The target is the polymerase beta nucleotidyltransferase domain-containing protein from Bacteria.

Target sequence: MINLDQGHLETVKRILAEHVPEFDVLAFGSRVTETVKEFSDLDLVIMTEEPLPLRRYTRLLNAFSESNLPIKVDVVDWSTTDESFRVIINRGTEVVHSAK

Starting design, an 88-residue minibinder: HLSEKEWQRIVRFLAPLLRQVIHMYKFQGREDAENYKALKAMFEALQGVDSQDSLRDFLEAMAELPEDDQEDFSILIEIVRSLLEAVQ

This is the structural model for those sequences.
Amino acid sequence: MINLDQGHLETVKRILAEHVPEFDVLAFGSRVTETVKEFSDLDLVIMTEEPLPLRRYTRLLNAFSESNLPIKVDVVDWSTTDESFRVIINRGTEVVHSAK
Amino acid sequence: HLSEKEWQRIVRFLAPLLRQVIHMYKFQGREDAENYKALKAMFEALQGVDSQDSLRDFLEAMAELPEDDQEDFSILIEIVRSLLEAVQ
């Protein structure tokens, strides 16, 4: 269960479906694994097999920045992570968007 | 001149983009490339205080790269150039 307002979650899902429809995107971090503070960041990971092209990554970050979301959305590209960071991610995840 | 707050917003937006390109080079096994070393130097410089000179140095370094490498960085180059024009 992801701890986020339903309207905000719907906005997040819409942006993900528009920009990275072919990838699973998971939430991790405080909004999944612990009691969250109201303004905590939303941490997302795109489940890539190779690094997302920079233009696509930039467009996605810009879409979140231009949204009306009251929280910061941090987006991580799975293929660019090391093993120690992957351990942190894998402590708990929730699917936000499924590949189409 | 940009305020410190405006500069921090720009750096916050640029840092993840630079990180993505740096990791693309690592994924490709190109860590010994001169442009990779320049990118790492730029990323570290952006963590410092307010420096339009760092952005200009980035553009100068990118202009000396082979055309194929410049295409890899085209979006970063565009963003940095636009930022420098905005502060004129």

Every structure and every binding effect described here is computed from models; nothing has been measured.

## Step 1: L17A

What happens when Leu17, in the binder's first helix, is cut back to alanine?

The variant is predicted to bind more weakly than the starting design, which therefore remains the best design so far. The model places neither Leu17 nor Ala17 reliably against the target, so there are no contacts to compare. A modest inference is that alanine, being much smaller, gives up greasy surface that a binder could use.

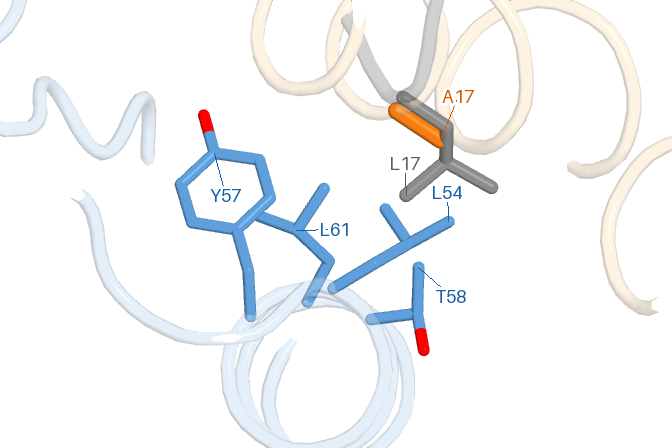
Close-up of L17A, with the old side chain in gray, the new one in orange and the target's Leu54, Tyr57, Thr58 and Leu61 in blue. Dashes in these pictures mark polar contacts in a single prediction; the description keeps to bonds found in a majority of the models.

## Step 2: Q20K

Would a positive charge help at binder position 20, one helical turn further along, where lysine takes the place of neutral glutamine?

By the score, this replacement is inferior to the starting design, which is kept. Again the model commits to no trustworthy placement before or after the change. Lysine is longer than glutamine and carries a charge, and either difference could matter, but the contacts cannot say which.

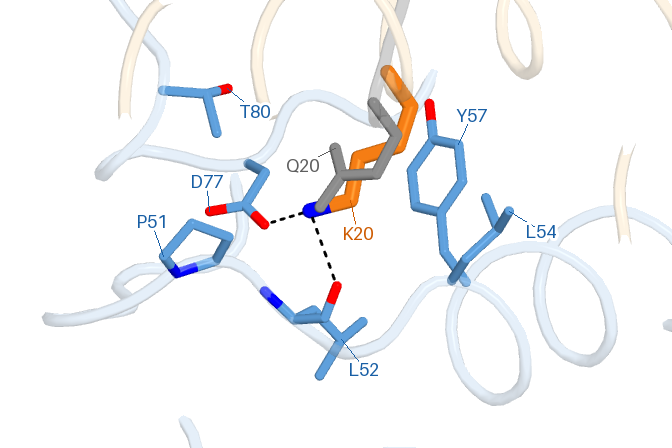
Close-up of Q20K with the target's Pro51, Leu52, Leu54, Tyr57, Asp77 and Thr80.

## Step 3: F13Y/L76V

Two replacements now arrive together: Phe13 in the first helix gains a hydroxyl as tyrosine, and Leu76 in the fourth helix shrinks to valine. Does the pair improve the starting design?

The pair comes out behind in the prediction, and the starting design stays in place. Neither position has a dependable modelled contact in either version, so the structures do not explain the result. Nor can it be pinned on one replacement: the added polar group and the lost bulk were tried only as a pair here.

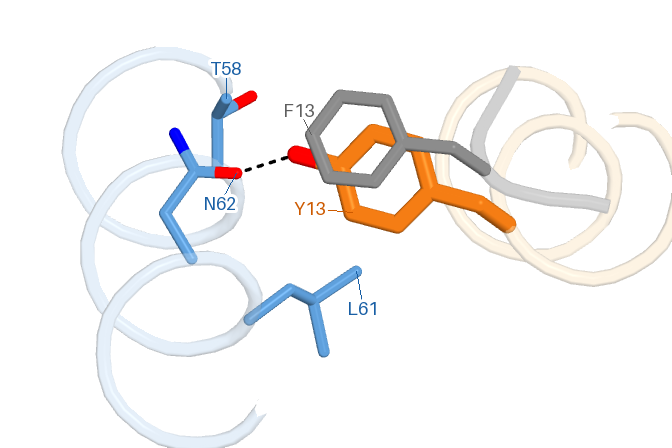
Close-up of F13Y with the target's Thr58, Leu61 and Asn62.

## Step 4: M24L

Methionine is long and flexible; leucine is branched and more compact. Does binder position 24, in the first helix, prefer leucine?

The replacement is predicted to weaken binding, so Met24 stays. Both side chains are nonpolar, which means the change is one of shape more than polarity. With no reliable placement for either residue, the reason remains open.

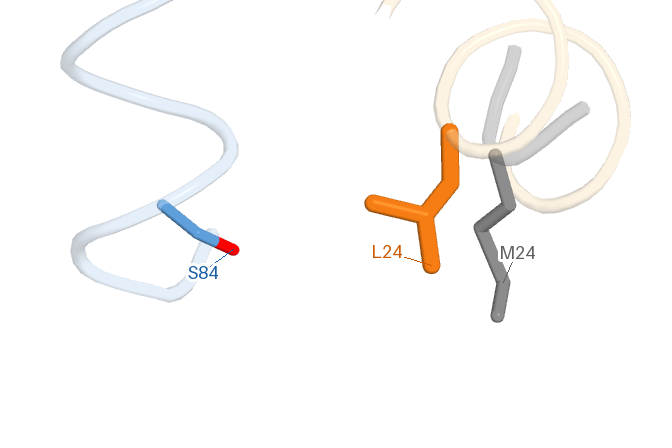
Close-up of M24L, the old binder laid onto the new pose, with the target's Ser84.

## Step 5: L17I/H23F

Position 17 returns, this time with isoleucine, which keeps leucine's size but moves the branch. Alongside it, His23 in the same helix becomes phenylalanine. Is the double replacement any better?

It is predicted to bind about as tightly as the starting design, and without a gain it is not carried forward. The model does now offer contacts where it offered none: the binder's Ile17 rests against the target's Leu61, and its Phe23 against the target's Thr80. Those contacts bring no predicted advantage, and the separate effects of the two replacements are unknown.

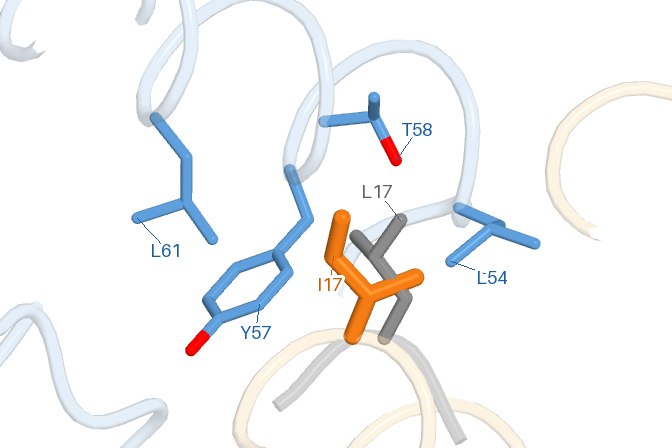
Close-up of L17I with the target's Leu54, Tyr57, Thr58 and Leu61.

## Step 6: F27M

Phe27 lies toward the end of the first helix. Can flexible methionine stand in for its aromatic ring?

The prediction says no: the variant is expected to bind more weakly, and Phe27 is retained. Methionine is still greasy, so what disappears is the flat, rigid ring. That may be the cost, though neither version is placed well enough to show what the ring would touch.

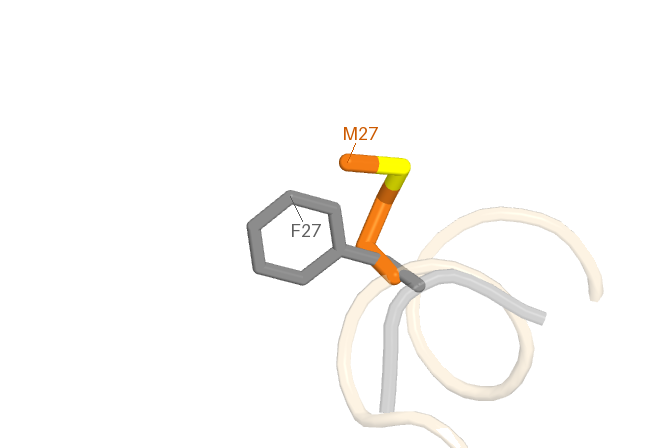
Close-up of F27M, the old binder laid onto the new pose, with no target residue near enough to be drawn.

## Step 7: Q20Y/M24W

What if positions 20 and 24 both become aromatic, with tyrosine replacing Gln20 and tryptophan replacing Met24?

Together they are predicted to destabilize the complex relative to the starting design, which remains the reference. Both new side chains are considerably bulkier than the old ones, and crowding is a reasonable suspicion. It is only that, because the model gives no firm contacts and the two replacements are not separated.

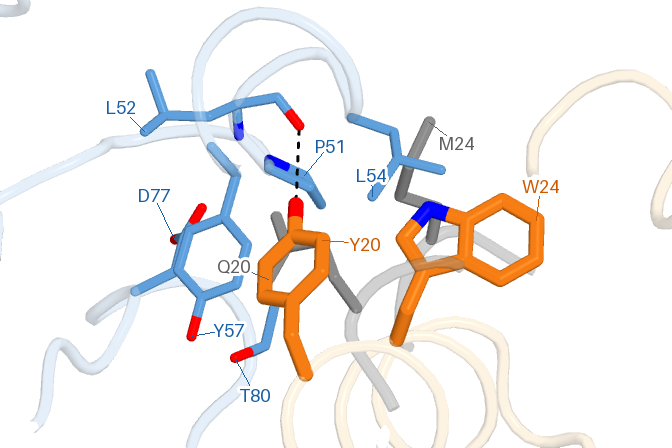
Close-up of Q20Y and M24W with the target's Pro51, Leu52, Leu54, Tyr57, Asp77 and Thr80.

## Step 8: F27I

If methionine does not replace Phe27 well, does isoleucine, a branched and stiffer side chain?

This variant also scores as inferior, and phenylalanine stays at position 27. Like methionine, isoleucine is nonpolar but has no ring. The two results together hint that the aromatic group itself is useful here, although the modelled contacts are still too uncertain to confirm it.

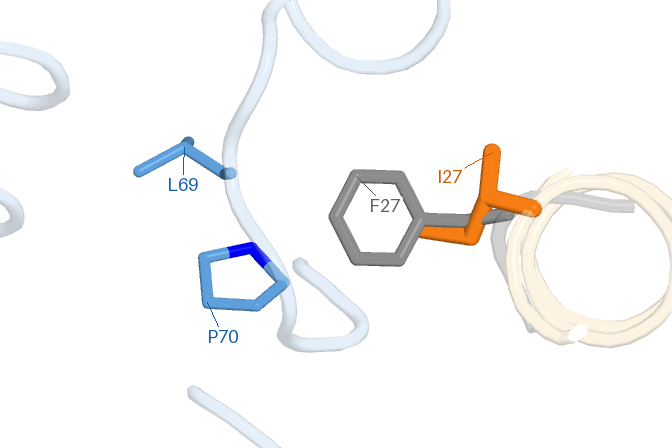
Close-up of F27I, the old binder laid onto the new pose, with the target's Leu69 and Pro70.

## Step 9: M24I

Leucine has been tried alone at position 24, and tryptophan in a pair. What does isoleucine do there?

It is predicted to strengthen binding, and the M24I variant becomes the best design so far. Met24 had no trusted placement, whereas the binder's Ile24 now packs against Pro51 and Pro53 in a target loop. Greasy side chains commonly suit prolines, but leucine is greasy too and did not help, so the inference is that isoleucine's particular shape matters.

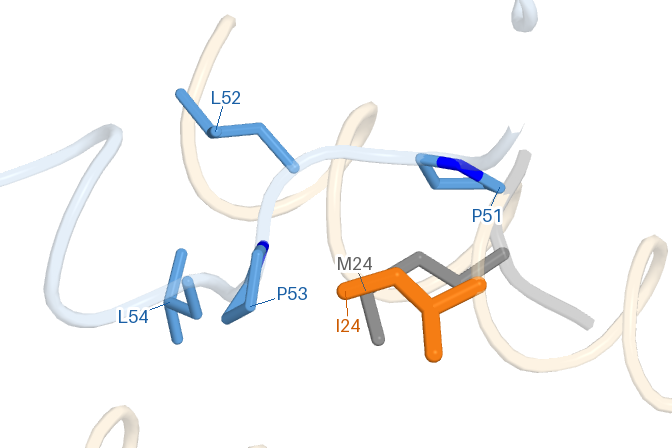
Close-up of M24I with the target's Pro51, Leu52, Pro53 and Leu54.

## Step 10: F13E

Starting now from the design with Ile24, can position 13 carry a negative charge, with glutamate in place of phenylalanine?

The variant comes out far behind, so Phe13 is kept. In the best design so far, that ring packs against the target's Leu61 and Asn62; with Glu13 the model loses any confident arrangement. A likely reason is that a charged side chain is a poor partner for a greasy residue such as Leu61.

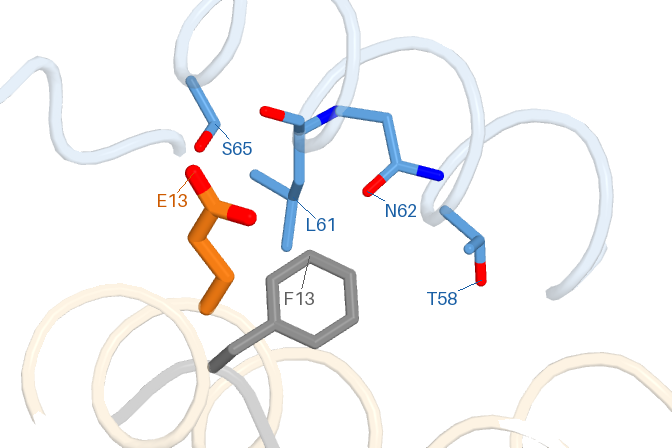
Close-up of F13E, the variant laid onto the earlier design's pose, with the target's Thr58, Leu61, Asn62 and Ser65.

## Step 11: L17A

The alanine replacement at position 17 is tried again, now beside Ile24. Does the new background tolerate it?

It is predicted to bind much more weakly, and Leu17 stays. This time there are contacts to read: the binder's Leu17 packs against the target's Leu54, Tyr57 and Thr58, and no reliable pose survives the change. Alanine is probably too small to fill the space that leucine occupies among them.

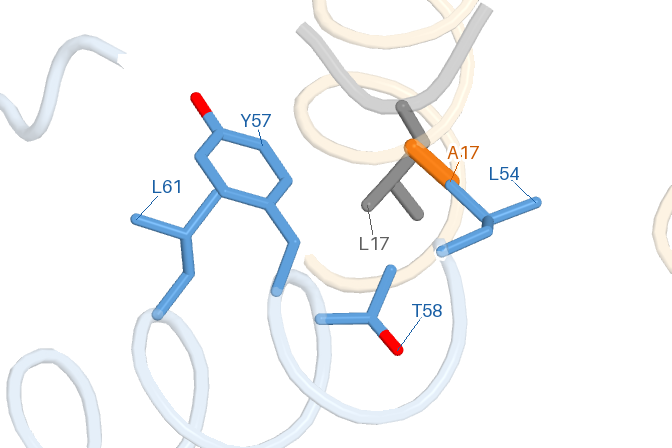
Close-up of L17A in the later design, with the target's Leu54, Tyr57, Thr58 and Leu61.

## Step 12: Q20R

The target's Asp77 lies beside the binder's Gln20. Would arginine, with its positive charge, make a better neighbor for that acid?

Despite the attractive idea, the replacement is far inferior by the score, and glutamine remains. Gln20 hydrogen-bonds to both Asp77 and the backbone of Leu52, while also packing on Leu54, Tyr57 and Asp77. None of this is dependably modelled with Arg20. Arginine's greater length may not suit a site that glutamine already fills, and opposite charge alone does not rescue it.

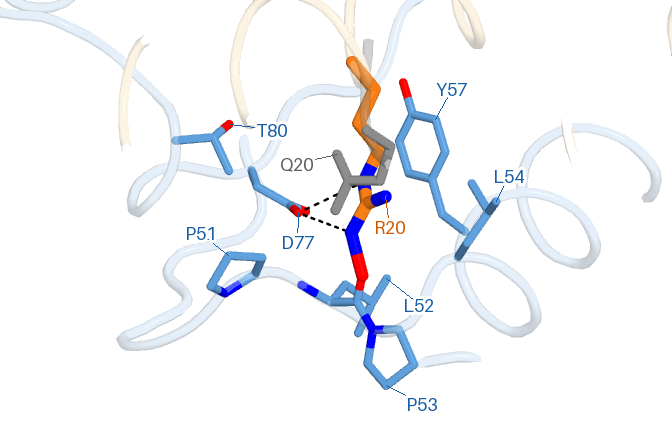
Close-up of Q20R with the target's Pro51, Leu52, Pro53, Leu54, Tyr57, Asp77 and Thr80.

## Step 13: I24V/I75F

Here Ile24 loses one carbon to become valine, while Ile75 in the fourth helix grows into phenylalanine. How does the pair fare against the best design so far?

The complex is predicted to be strongly destabilized, and both isoleucines stay. Ile24 had packed on the target's Pro51 and Pro53, and Ile75 on its Leu54 and Arg55; the variant has no trustworthy pose. One side chain may be too small, the other too large, or both, and this step cannot tell them apart.

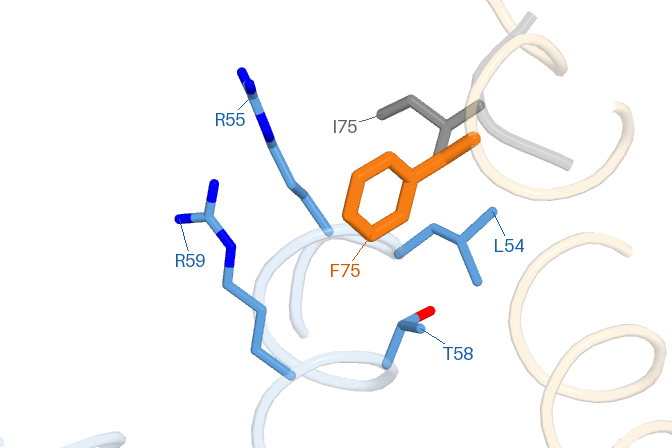
Close-up of I75F with the target's Leu54, Arg55, Thr58 and Arg59.

## Step 14: F13I

Glutamate removed both the ring and the greasiness at position 13. Does isoleucine, which restores only the greasiness, do the job?

Binding is predicted to be far weaker, so Phe13 survives again. Its packing on the target's Leu61 and Asn62 is not reliably replaced by Ile13. Since isoleucine is nonpolar, the loss suggests that the size or aromatic character of the original side chain counts as well.

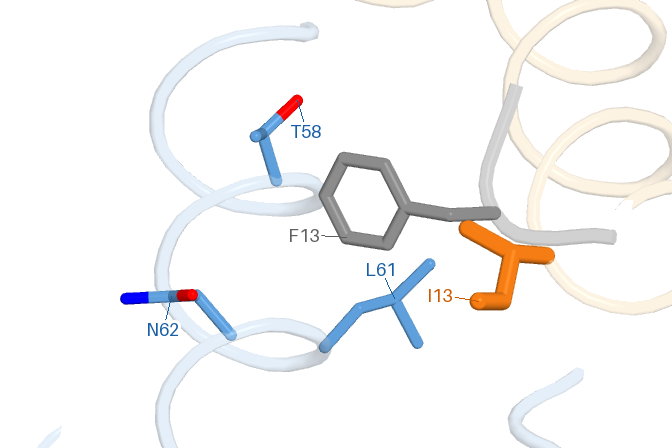
Close-up of F13I with the target's Thr58, Leu61 and Asn62.

## Step 15: R12E/V21I

The binder's Arg12 sits near the target's Lys72, positive beside positive. Does reversing its charge with glutamate, while Val21 is enlarged to isoleucine, improve matters?

No: the double variant falls far behind in the prediction and is not carried forward. On charge alone, glutamate near Lys72 looks sensible, so the contacts do not readily explain the result. Val21 had packed on the target's Leu54, and the extra bulk of isoleucine might disturb that, but the replacements were never tested apart.

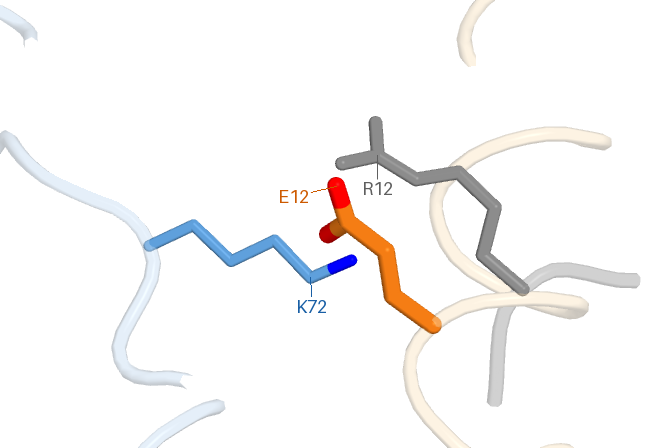
Close-up of R12E, the variant laid onto the earlier design's pose, with the target's Lys72.

## Step 16: F13Y/H23N

Tyrosine comes back at position 13, now in the Ile24 design and partnered with asparagine in place of His23. What does this pair do?

It is predicted to bind far more tightly, and it becomes the best design so far. The binder's Tyr13 hydrogen-bonds to the target's Asn62, where Phe13 had packed on Leu61 and Asn62. Asn23 keeps the contact with Thr80 that His23 made, and the binder's Leu76 gains packing on Leu54. Tyrosine keeps an aromatic ring while adding a polar group, which plausibly suits Asn62, but the credit cannot be divided between the two replacements.

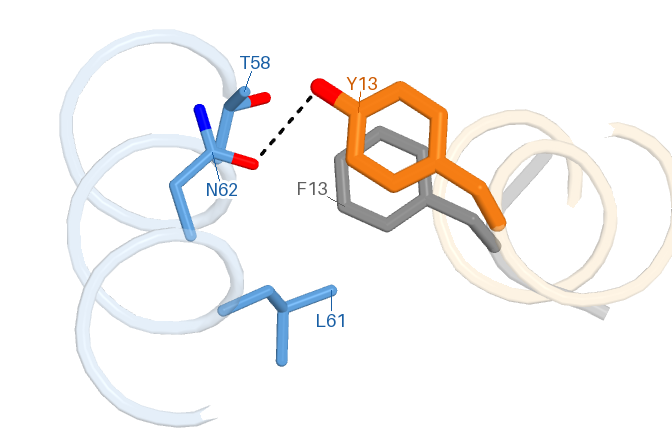
Close-up of F13Y with the target's Thr58, Leu61 and Asn62.

The overall best is this last variant, which carries F13Y, H23N and M24I and is predicted to bind far more tightly than the starting design.

Final design: HLSEKEWQRIVRYLAPLLRQVINIYKFQGREDAENYKALKAMFEALQGVDSQDSLRDFLEAMAELPEDDQEDFSILIEIVRSLLEAVQ

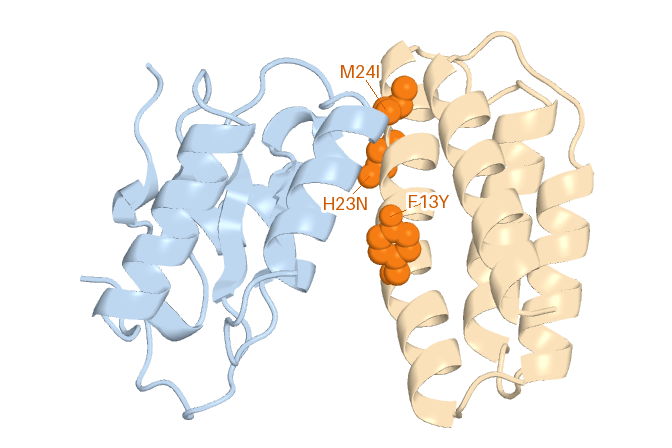
The whole final complex, target in pale blue and binder in pale orange, with the side chains that differ from the start shown as orange spheres.

## What does this target want from a binder?

The predictions favor a first helix that lays a mostly greasy face, with a few polar groups, along the target's Leu54, Tyr57 and neighboring loop. At position 17, leucine packs on Leu54 and Tyr57; alanine fails twice, while isoleucine, tried only with H23F, roughly holds even. Position 24 favors isoleucine against Pro51. Leucine does worse there, and valine and tryptophan fail only in company with other replacements.

Position 27 favors phenylalanine, which packs on Glu50 and Pro51 in the final model; methionine and isoleucine both lose. Position 13 wants an aromatic ring, not glutamate or isoleucine. Tyrosine shines beside H23N and Ile24, yet it lost beside L76V in the starting design, so its benefit may depend on its surroundings.

Polar groups belong where they have a partner. Gln20 meets Asp77 and the backbone of Leu52, and lysine, arginine and the tyrosine pair are all predicted to be worse. In the fourth helix, the binder's Asp72 hydrogen-bonds to the backbone of the target's Leu54, while Ile75 and Leu76 pack on that same residue. Asp72 was never varied, and changes at the other two were tried only in losing pairs, so keeping them is the cautious choice.

What to avoid, on these predictions, is shrinking Leu17, putting a charge at position 13, or trusting charge attraction alone at position 20.